Student: What should a small designed protein do about a tryptophan in its target's binding site? The target is SoxS, a regulatory protein from Enterobacterales, and the binder is a 71-residue minibinder. Here are the two sequences.
Target, SoxS: MSMPKDFMESLLEWVDGNMQRPLRIDEVARQSGYSKWYLQRMFSDWAGKSLGAYIRERKLQLAAEDLKNTEDKILDISIRYGFDSQQSFTRTFGKRFNTSPGAYRRDHDTTLN
Starting binder: SREERLQRIIERKFRKGAAEVLELESEDEVDAVVFRLVREAERENPGISDPSLDFLAERLESLFRKLFASR

A model of the two together, with the target as the first chain:
């Protein structure tokens, strides 16, 4: 049993449009009218990855772009994307990119070149 | 019976996930553990219904949140 393709595309569009604030799966599920568990199964089947992993990866990609393209404080970037703390952001970012947010900025900052 | 099968699955997955839940840093991480175990159960039990999977998930969520809180 699968959901209509238009529904999943609309869900992704909504998630992407709400990425720059804390976004929880419970909130996404409420918008859909399905249980959070059913929603996560549908998404996983459709996308080939979990909804939580998709959201985390997108947030980290957007944070990396903000590091390269703005002078925003690292703390402000962490809050923008809903991390519990700058420490949590730095750890998670480091696991994904193998460097701290500060070092990433220094190495990739397009405003310095 | 289906109910008996679900109870066995719940018990097995609870035992499998309990040690991991006790080591979590945040209660927010419980959902990921539940989801992974429910997907595993789905693969192990072809044909299990979506309502049964939701029931399994809700039961595991309840049990794991109580376990986390008991730390």
């Amino acid at each position: 049993m699968s959901m209509p393709k238009d529904f999943m595309e609309s869900l992704l569009e909504w998630v992407d449009g709400n990425m720059q604030r804390p976004l929880r799966i419970d909130e996404v599920a409420r918008q859909s009218g399905y249980s959070k568990w059913y929603l996560q199964r549908m998404f996983s089947d459709w996308a080939g990855k979990s909804l939580g992993a998709y959201i985390r990866e997108r947030k980290l990609q957007l944070a990396a772009e903000d590091l390269k393209n703005t002078e925003d404080k690292i703390l402000d970037i962490s809050i923008r994307y809903g991390f519990d703390s700058q420490q949590s952001f730095t750890r998670t970012f480091g696991k994904r990119f193998n460097t701290s947010p500060g070092a990433y900025r220094r190495d990739h900052d397009t405003t310095l070149n | 019976s289906r109910e008996e099968r679900l109870q066995r699955i719940i018990e097995r997955k609870f035992r499998k996930g309990a040690a991991e839940v006790l080591e979590l840093e945040s209660e927010d991480e419980v959902d990921a553990v539940v989801f992974r175990l429910v997907r595993e159960a789905e693969r192990e039990n072809p044909g299990i219904s979506d309502p049964s999977l939701d029931f399994l998930a809700e039961r595991l969520e309840s049990l794991f949140r109580k376990l986390f809180a008991s730390r």

Tutor: That tryptophan is the target's Trp37. Keep in mind that every structure here is modelled, and every verdict on binding is a computer's estimate from the interface, not a measurement. In the starting model, helices 2 and 3 of the binder hold Trp37 between them: Asp31 and Val34 pack on it from helix 2, Ala57 and Glu61 from helix 3. Asp31 and Glu61 also form salt bridges with the target's Lys36. Nearby, the target's Arg41 meets the binder's Phe35, Asp50, Leu53 and Asp54, while the binder's Arg39 pairs with the target's Asp45.

Student: Take D50N + E61D first, both on helix 3. How does that mutant fare?

Tutor: It ranks lower than the parent sequence, which stays in place. Asp50 packed on Tyr38 and held Arg41 through a salt bridge and a backbone hydrogen bond; Asn50 only grazes Trp37 and Arg41. Asp61 keeps the salt bridge with Lys36 but no longer packs on Trp37. A likely reason is the lost negative charge opposite Arg41, though the shorter side chain at 61 may share the blame.

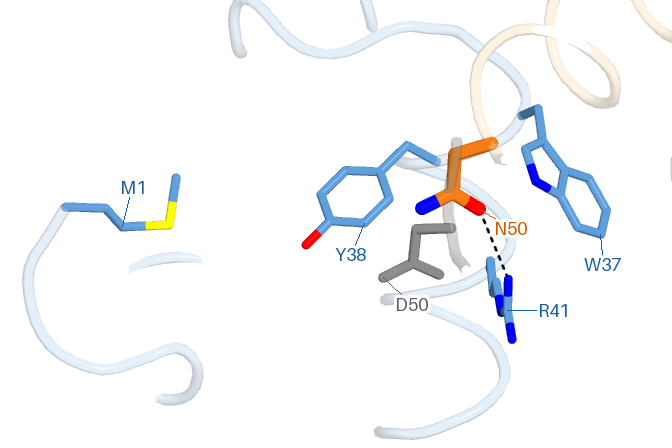
D50N in close-up, with the old side chain gray, the new one orange and the target's Trp37, Tyr38 and Arg41 in blue. In every panel, a dashed line is a polar contact in that particular model; some don't hold up in repeat predictions, and the text doesn't count them.

Student: Next, E42I + E58Q, one change on each helix?

Tutor: Predicted affinity is far lower, and the parent sequence is kept. The model no longer places this mutant reliably on the target, so there are no new contacts to read. The old ones were slight: Glu42 brushed Arg41 and Glu58 brushed Trp37. Those contacts don't explain so large a drop.

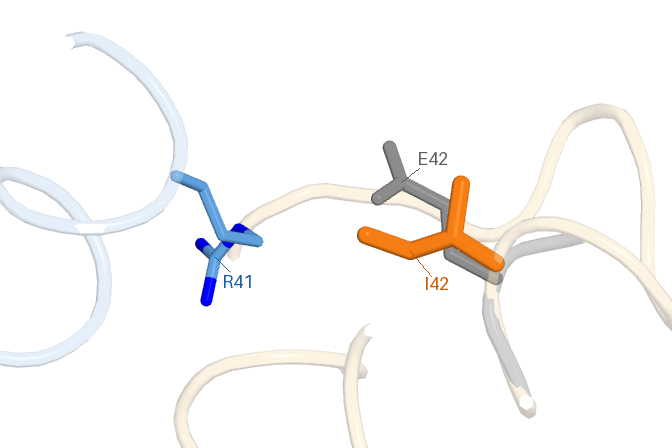
E42I laid onto the earlier design's pose, beside the target's Arg41.

Student: And R39G + E42D, both on helix 2?

Tutor: This one is computed to be strongly unfavorable, so the parent sequence doesn't change. Again the binder has no dependable placement. Arg39 had a salt bridge with the target's Asp45, which glycine, having no side chain, cannot make. That loss may matter most, since Asp42 keeps the charge of a residue that made little contact, but the two changes were never separated.

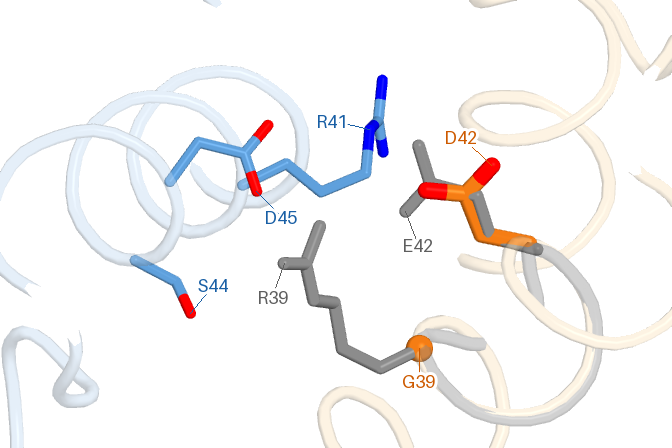
R39G and E42D laid onto the earlier design's pose, near the target's Arg41, Ser44 and Asp45.

Student: What about F35P + L53Q?

Tutor: It ranks far lower, and the parent sequence stands. Phe35 on helix 2 packed on Gln40 and Arg41, and Leu53 on helix 3 packed on Arg41; the mutant has no trustworthy pose to replace those contacts. Proline is a poor fit inside a helix, so F35P probably disturbs helix 2 itself. What L53Q adds can't be told.

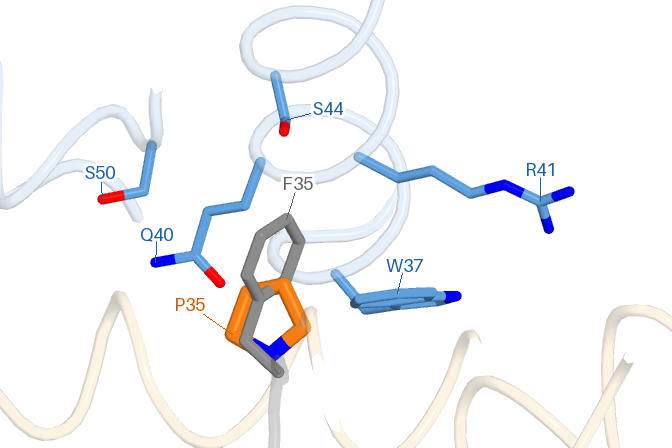
F35P in close-up, with the target's Trp37, Gln40 and Arg41 among the residues drawn.

Student: Now A32D + F35L, both on helix 2.

Tutor: This mutant ranks higher and becomes the new parent sequence. Ala32 had no steady contact with the target, whereas Asp32 hydrogen-bonds to Ser50 and forms a salt bridge with Arg56. Leu35 still packs on Gln40 and Arg41, as Phe35 did. The side chain of Arg39 also picks up a hydrogen bond to Arg41's backbone. The new charge pair at Arg56 is the likeliest source of the gain, though F35L came with it.

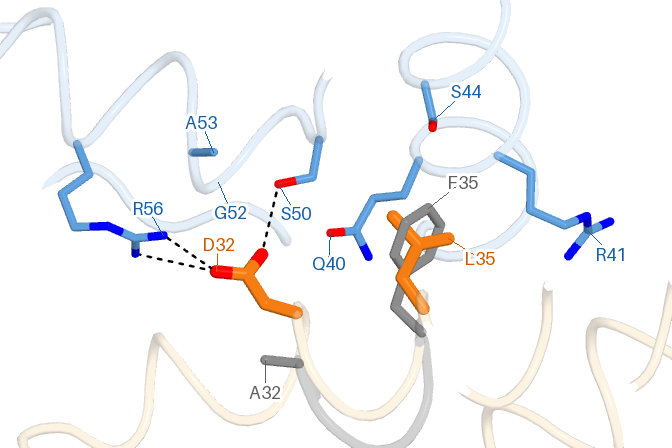
F35L and A32D in close-up, with the target's Gln40, Arg41, Ser50 and Arg56 among the residues drawn.

Student: From that parent, D32Q + D54V?

Tutor: Predicted affinity falls a long way, and the change is not carried forward. Asp32 held Ser50 and Arg56; Asp54, on helix 3, held Ser35 and Arg41. No reliable pose survives. Both changes remove a negative charge that faced an arginine, which plausibly explains the fall, but not how much each contributes.

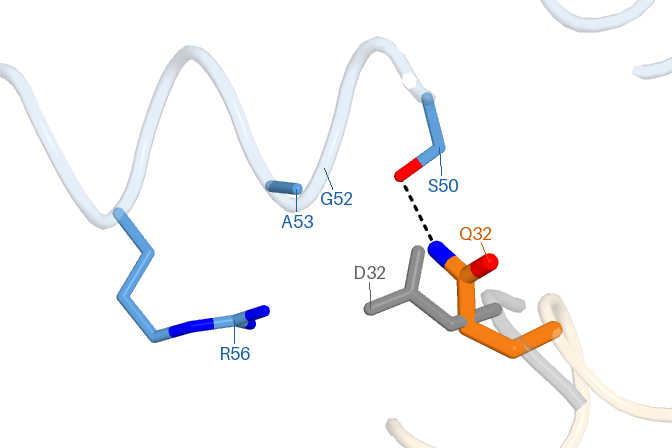
D32Q in close-up, with the target's Ser50, Gly52, Ala53 and Arg56.

Student: And D32G + D50E?

Tutor: Far lower again, so the parent sequence remains. Gly32 has no steady contact, so the links to Ser50 and Arg56 are gone. Glu50 still packs on Tyr38 and keeps its salt bridge with Arg41. Elsewhere, Glu25 gains a salt bridge with Lys95, while Glu61 loses a hydrogen bond to Trp37. The contacts point toward D32G as the weaker change, but only as an inference.

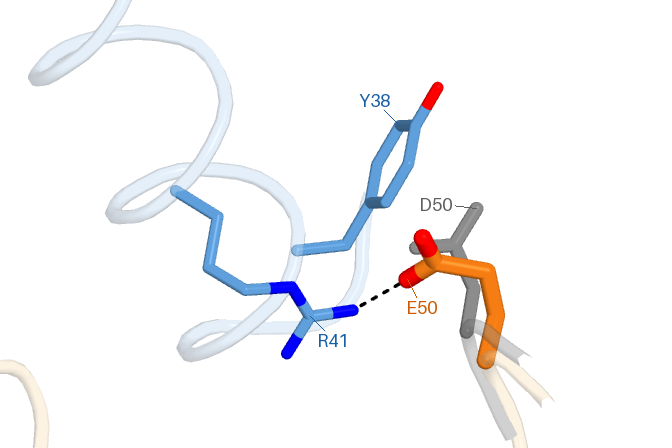
D50E in close-up, with the target's Tyr38 and Arg41.

Student: How about more grease on helix 3, with A57L + E58L?

Tutor: That mutant is computed to be unfavorable against the parent sequence, which is retained. Leu57 packs on both Lys36 and Trp37, more than Ala57 did, and Leu58 just grazes Lys36. Yet Asp31 and Val34 come off Trp37 and Leu35 comes off Arg41, while Val38 and Arg39 move onto Trp37 and Glu42 pairs with Arg41. Perhaps the added bulk pushes the neighbors out of place.

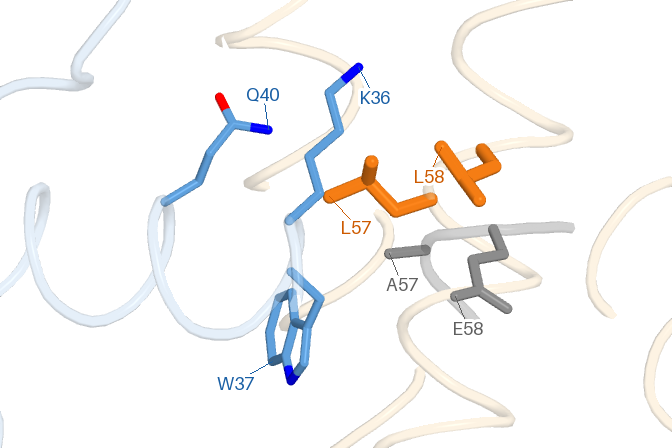
A57L and E58L in close-up, with the target's Lys36, Trp37 and Gln40.

Student: The same two positions, made smaller: A57G + E58D?

Tutor: It ranks level with the parent sequence, so nothing is carried forward. Gly57 makes a backbone hydrogen bond to Trp37 in place of alanine's packing, and Asp58 adds a hydrogen bond to Trp37. Against that, Arg39 loses its bond to Arg41's backbone and Glu61 loses its bond to Trp37. Gains and losses may roughly cancel.

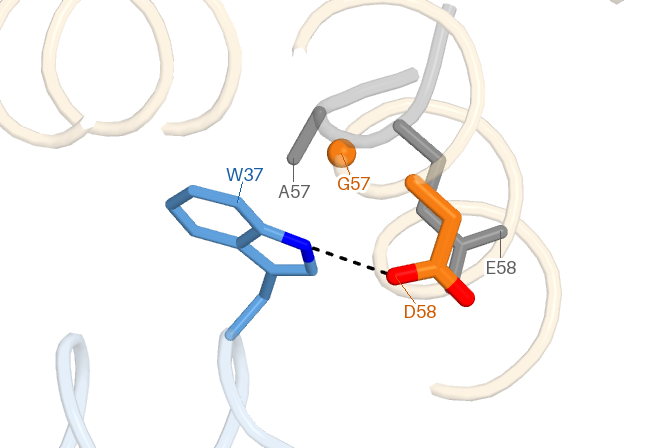
A57G and E58D in close-up beside the target's Trp37.

Student: Then D31L + D32E, side by side on helix 2?

Tutor: Predicted affinity is lower, and the parent sequence holds. Leu31 packs on Ile25 but gives up the salt bridge with Lys36 and the packing on Trp37. Glu32 keeps the salt bridge with Arg56 and loses the hydrogen bond to Ser50. Swapping a charge for grease beside a lysine is a probable cost, with D32E perhaps adding to it.

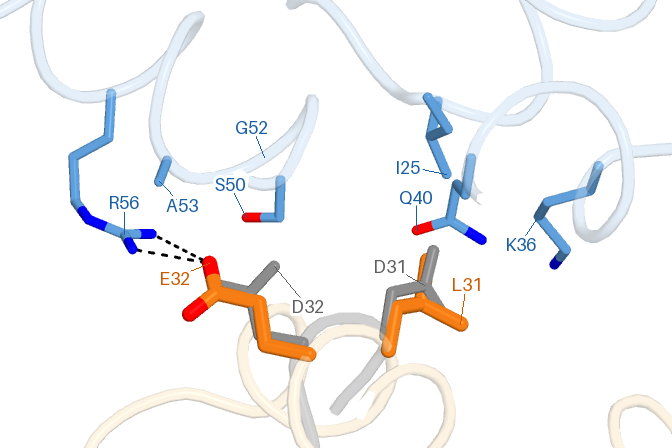
D32E and D31L in close-up, with the target's Ile25, Lys36, Ser50 and Arg56 among the residues drawn.

Student: What does S26E + S52A do? Position 26 is in the loop before helix 2.

Tutor: It is computed to be favorable and becomes the parent sequence. Ser26 scarcely met Asp84. Glu26 packs on Phe83, Asp84 and Ser88, and its side chain hydrogen-bonds to Ser88 and to Asp84's backbone, despite sitting near Asp84's like charge. Position 52, on helix 3, has no steady contact before or after. The longer, polar side chain at 26 probably drives the gain, though S52A was not tested alone.

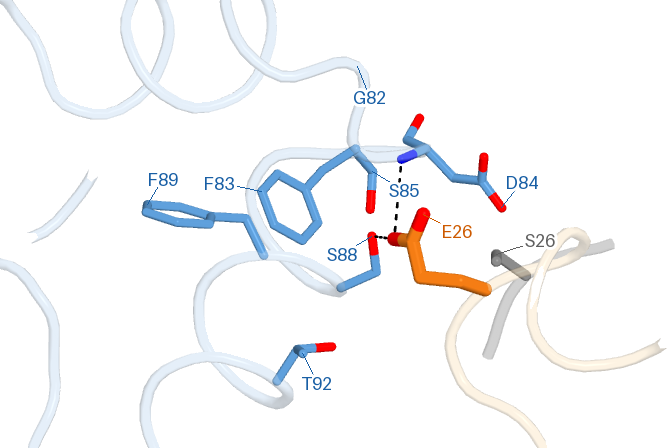
S26E in close-up, with the target's Phe83, Asp84 and Ser88 among the residues drawn.

Student: From there, E27D + E61R?

Tutor: This mutant ranks far below the parent sequence, which is kept. Arg61 still packs on Trp37, but it trades a salt bridge with Lys36 for like charges near Lys36 and Arg24. Asp27, at the start of helix 2, pairs with Arg24 but loses the backbone hydrogen bond to Asp84. Glu58 gains contact with Trp37, while Asp50 leaves Tyr38 and Arg39 leaves Arg41. Repulsion around Arg61 is a reasonable suspect.

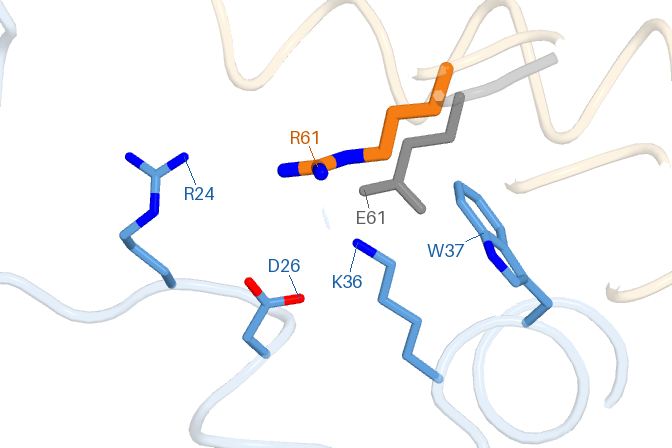
E61R in close-up, with the target's Arg24, Asp26, Lys36 and Trp37.

Student: Could A57G + E58D be tried again on this newer parent?

Tutor: Here the pair ranks higher, and it is carried into the parent sequence. Asp58 hydrogen-bonds to Trp37, where Glu58 had only grazed it; Gly57 now just touches the ring. Glu25 gains a backbone hydrogen bond to Ser88, while Glu61 loses its bond to Trp37. The same pair made no difference on the earlier parent, so its value seems to depend on its surroundings, and the contacts don't fully say why.

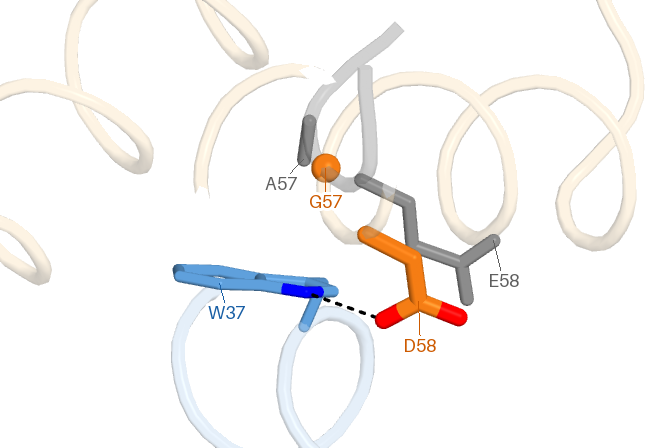
A57G and E58D in close-up on the newer parent, beside the target's Trp37.

Student: And E26Y + D50E?

Tutor: Much lower predicted affinity, so the parent sequence stays. Tyr26 still packs on Phe83 but loses the hydrogen bonds to Ser88 and Asp84's backbone. The backbone bonds from Glu25 and Glu27 vanish too. Glu50 keeps Tyr38 and Arg41, yet Asp54 drops its salt bridge with Arg41 as Glu42 gains one. An aromatic ring probably can't replace the polar contacts of Glu26; any cost of D50E remains unclear.

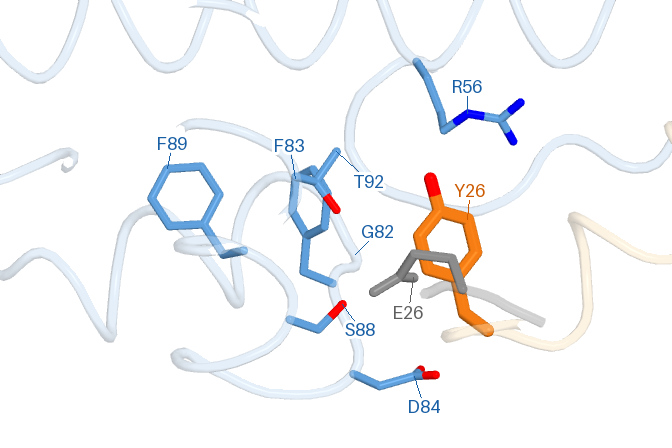
E26Y in close-up, with the target's Phe83, Asp84 and Ser88 among the residues drawn.

Student: What if position 32 keeps its shape but loses its charge, as in D32N + L53I?

Tutor: It ranks lower, and the parent sequence is unchanged. Asn32 keeps the hydrogen bond to Ser50 but not the salt bridge with Arg56, as expected for a neutral side chain. Ile53 barely reaches Arg41, where Leu53 packed. Asp31, Asp50 and Asp54 also lose contacts, with Trp37, Tyr38 and Arg41 respectively. Either change could contribute.

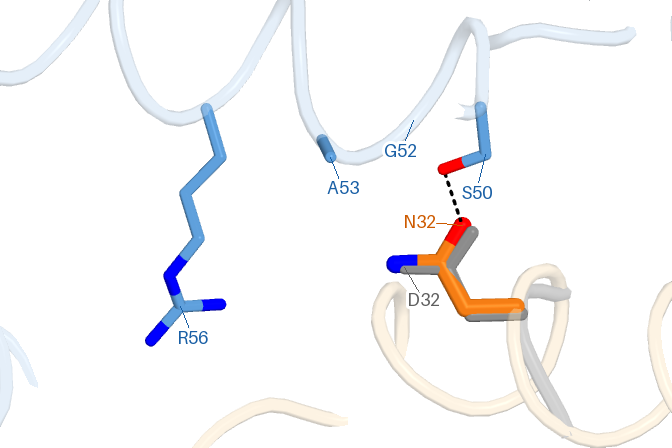
D32N in close-up, with the target's Ser50, Gly52, Ala53 and Arg56.

Student: And D32Q + E61N?

Tutor: Strongly unfavorable by the prediction, so the parent sequence remains. Gln32 has only loose contact around Ser50 and Arg56, without the hydrogen bond or the salt bridge. Asn61 still packs on Trp37 but loses its salt bridge with Lys36. Two negative charges facing positive residues are gone, which probably accounts for much of the drop.

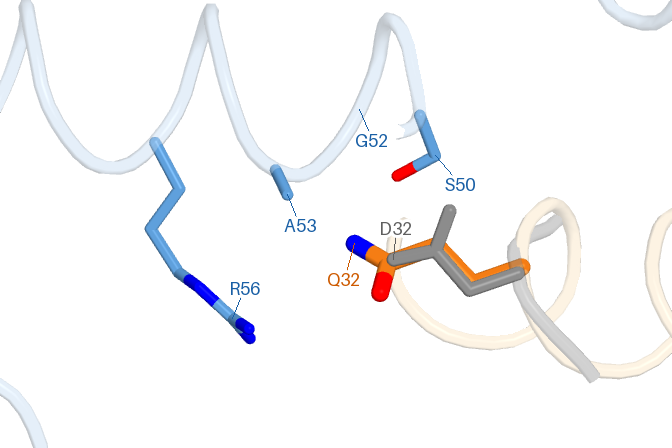
D32Q in close-up on the newer parent, with the target's Ser50, Gly52, Ala53 and Arg56.

Student: So which sequence ends up best overall?

Tutor: The one carrying A32D + F35L, S26E + S52A and A57G + E58D. It ranks far higher than the starting design, with a confidently modelled interface, though whether it truly binds is unknown.
Best design: SREERLQRIIERKFRKGAAEVLELEEEDEVDDVVLRLVREAERENPGISDPALDFLGDRLESLFRKLFASR

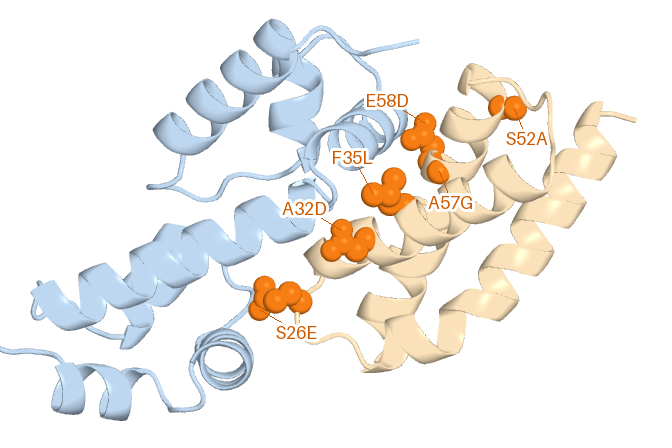
The whole final complex, with the target pale blue, the binder pale orange and the side chains that differ from the start shown as orange spheres.

Student: What does this target want from a binder, then?

Tutor: The predictions favor acids facing its basic residues. Position 32 wants aspartate, which reaches both Ser50 and Arg56; every mutant replacing it ranks lower, although each carried a second change. Asp31 and Glu61 suit Lys36 while packing on Trp37, and Asp50 and Asp54 suit Arg41. Glutamate at 50 keeps the modelled contacts, but both mutants containing it rank far lower, so aspartate is the safer choice.

Around Trp37, the predictions favor Val34 with small residues at 57 and 58, glycine and aspartate, over a pair of leucines. Leucine serves at 35 and 53, packing on Arg41. Arg39 is worth keeping for Asp45, and Glu26 for Ser88 and Asp84's backbone.

What to avoid is proline at 35, a positive charge at 61, and neutral side chains at 32. Since the changes came in pairs, treat these as well-supported guesses rather than isolated effects.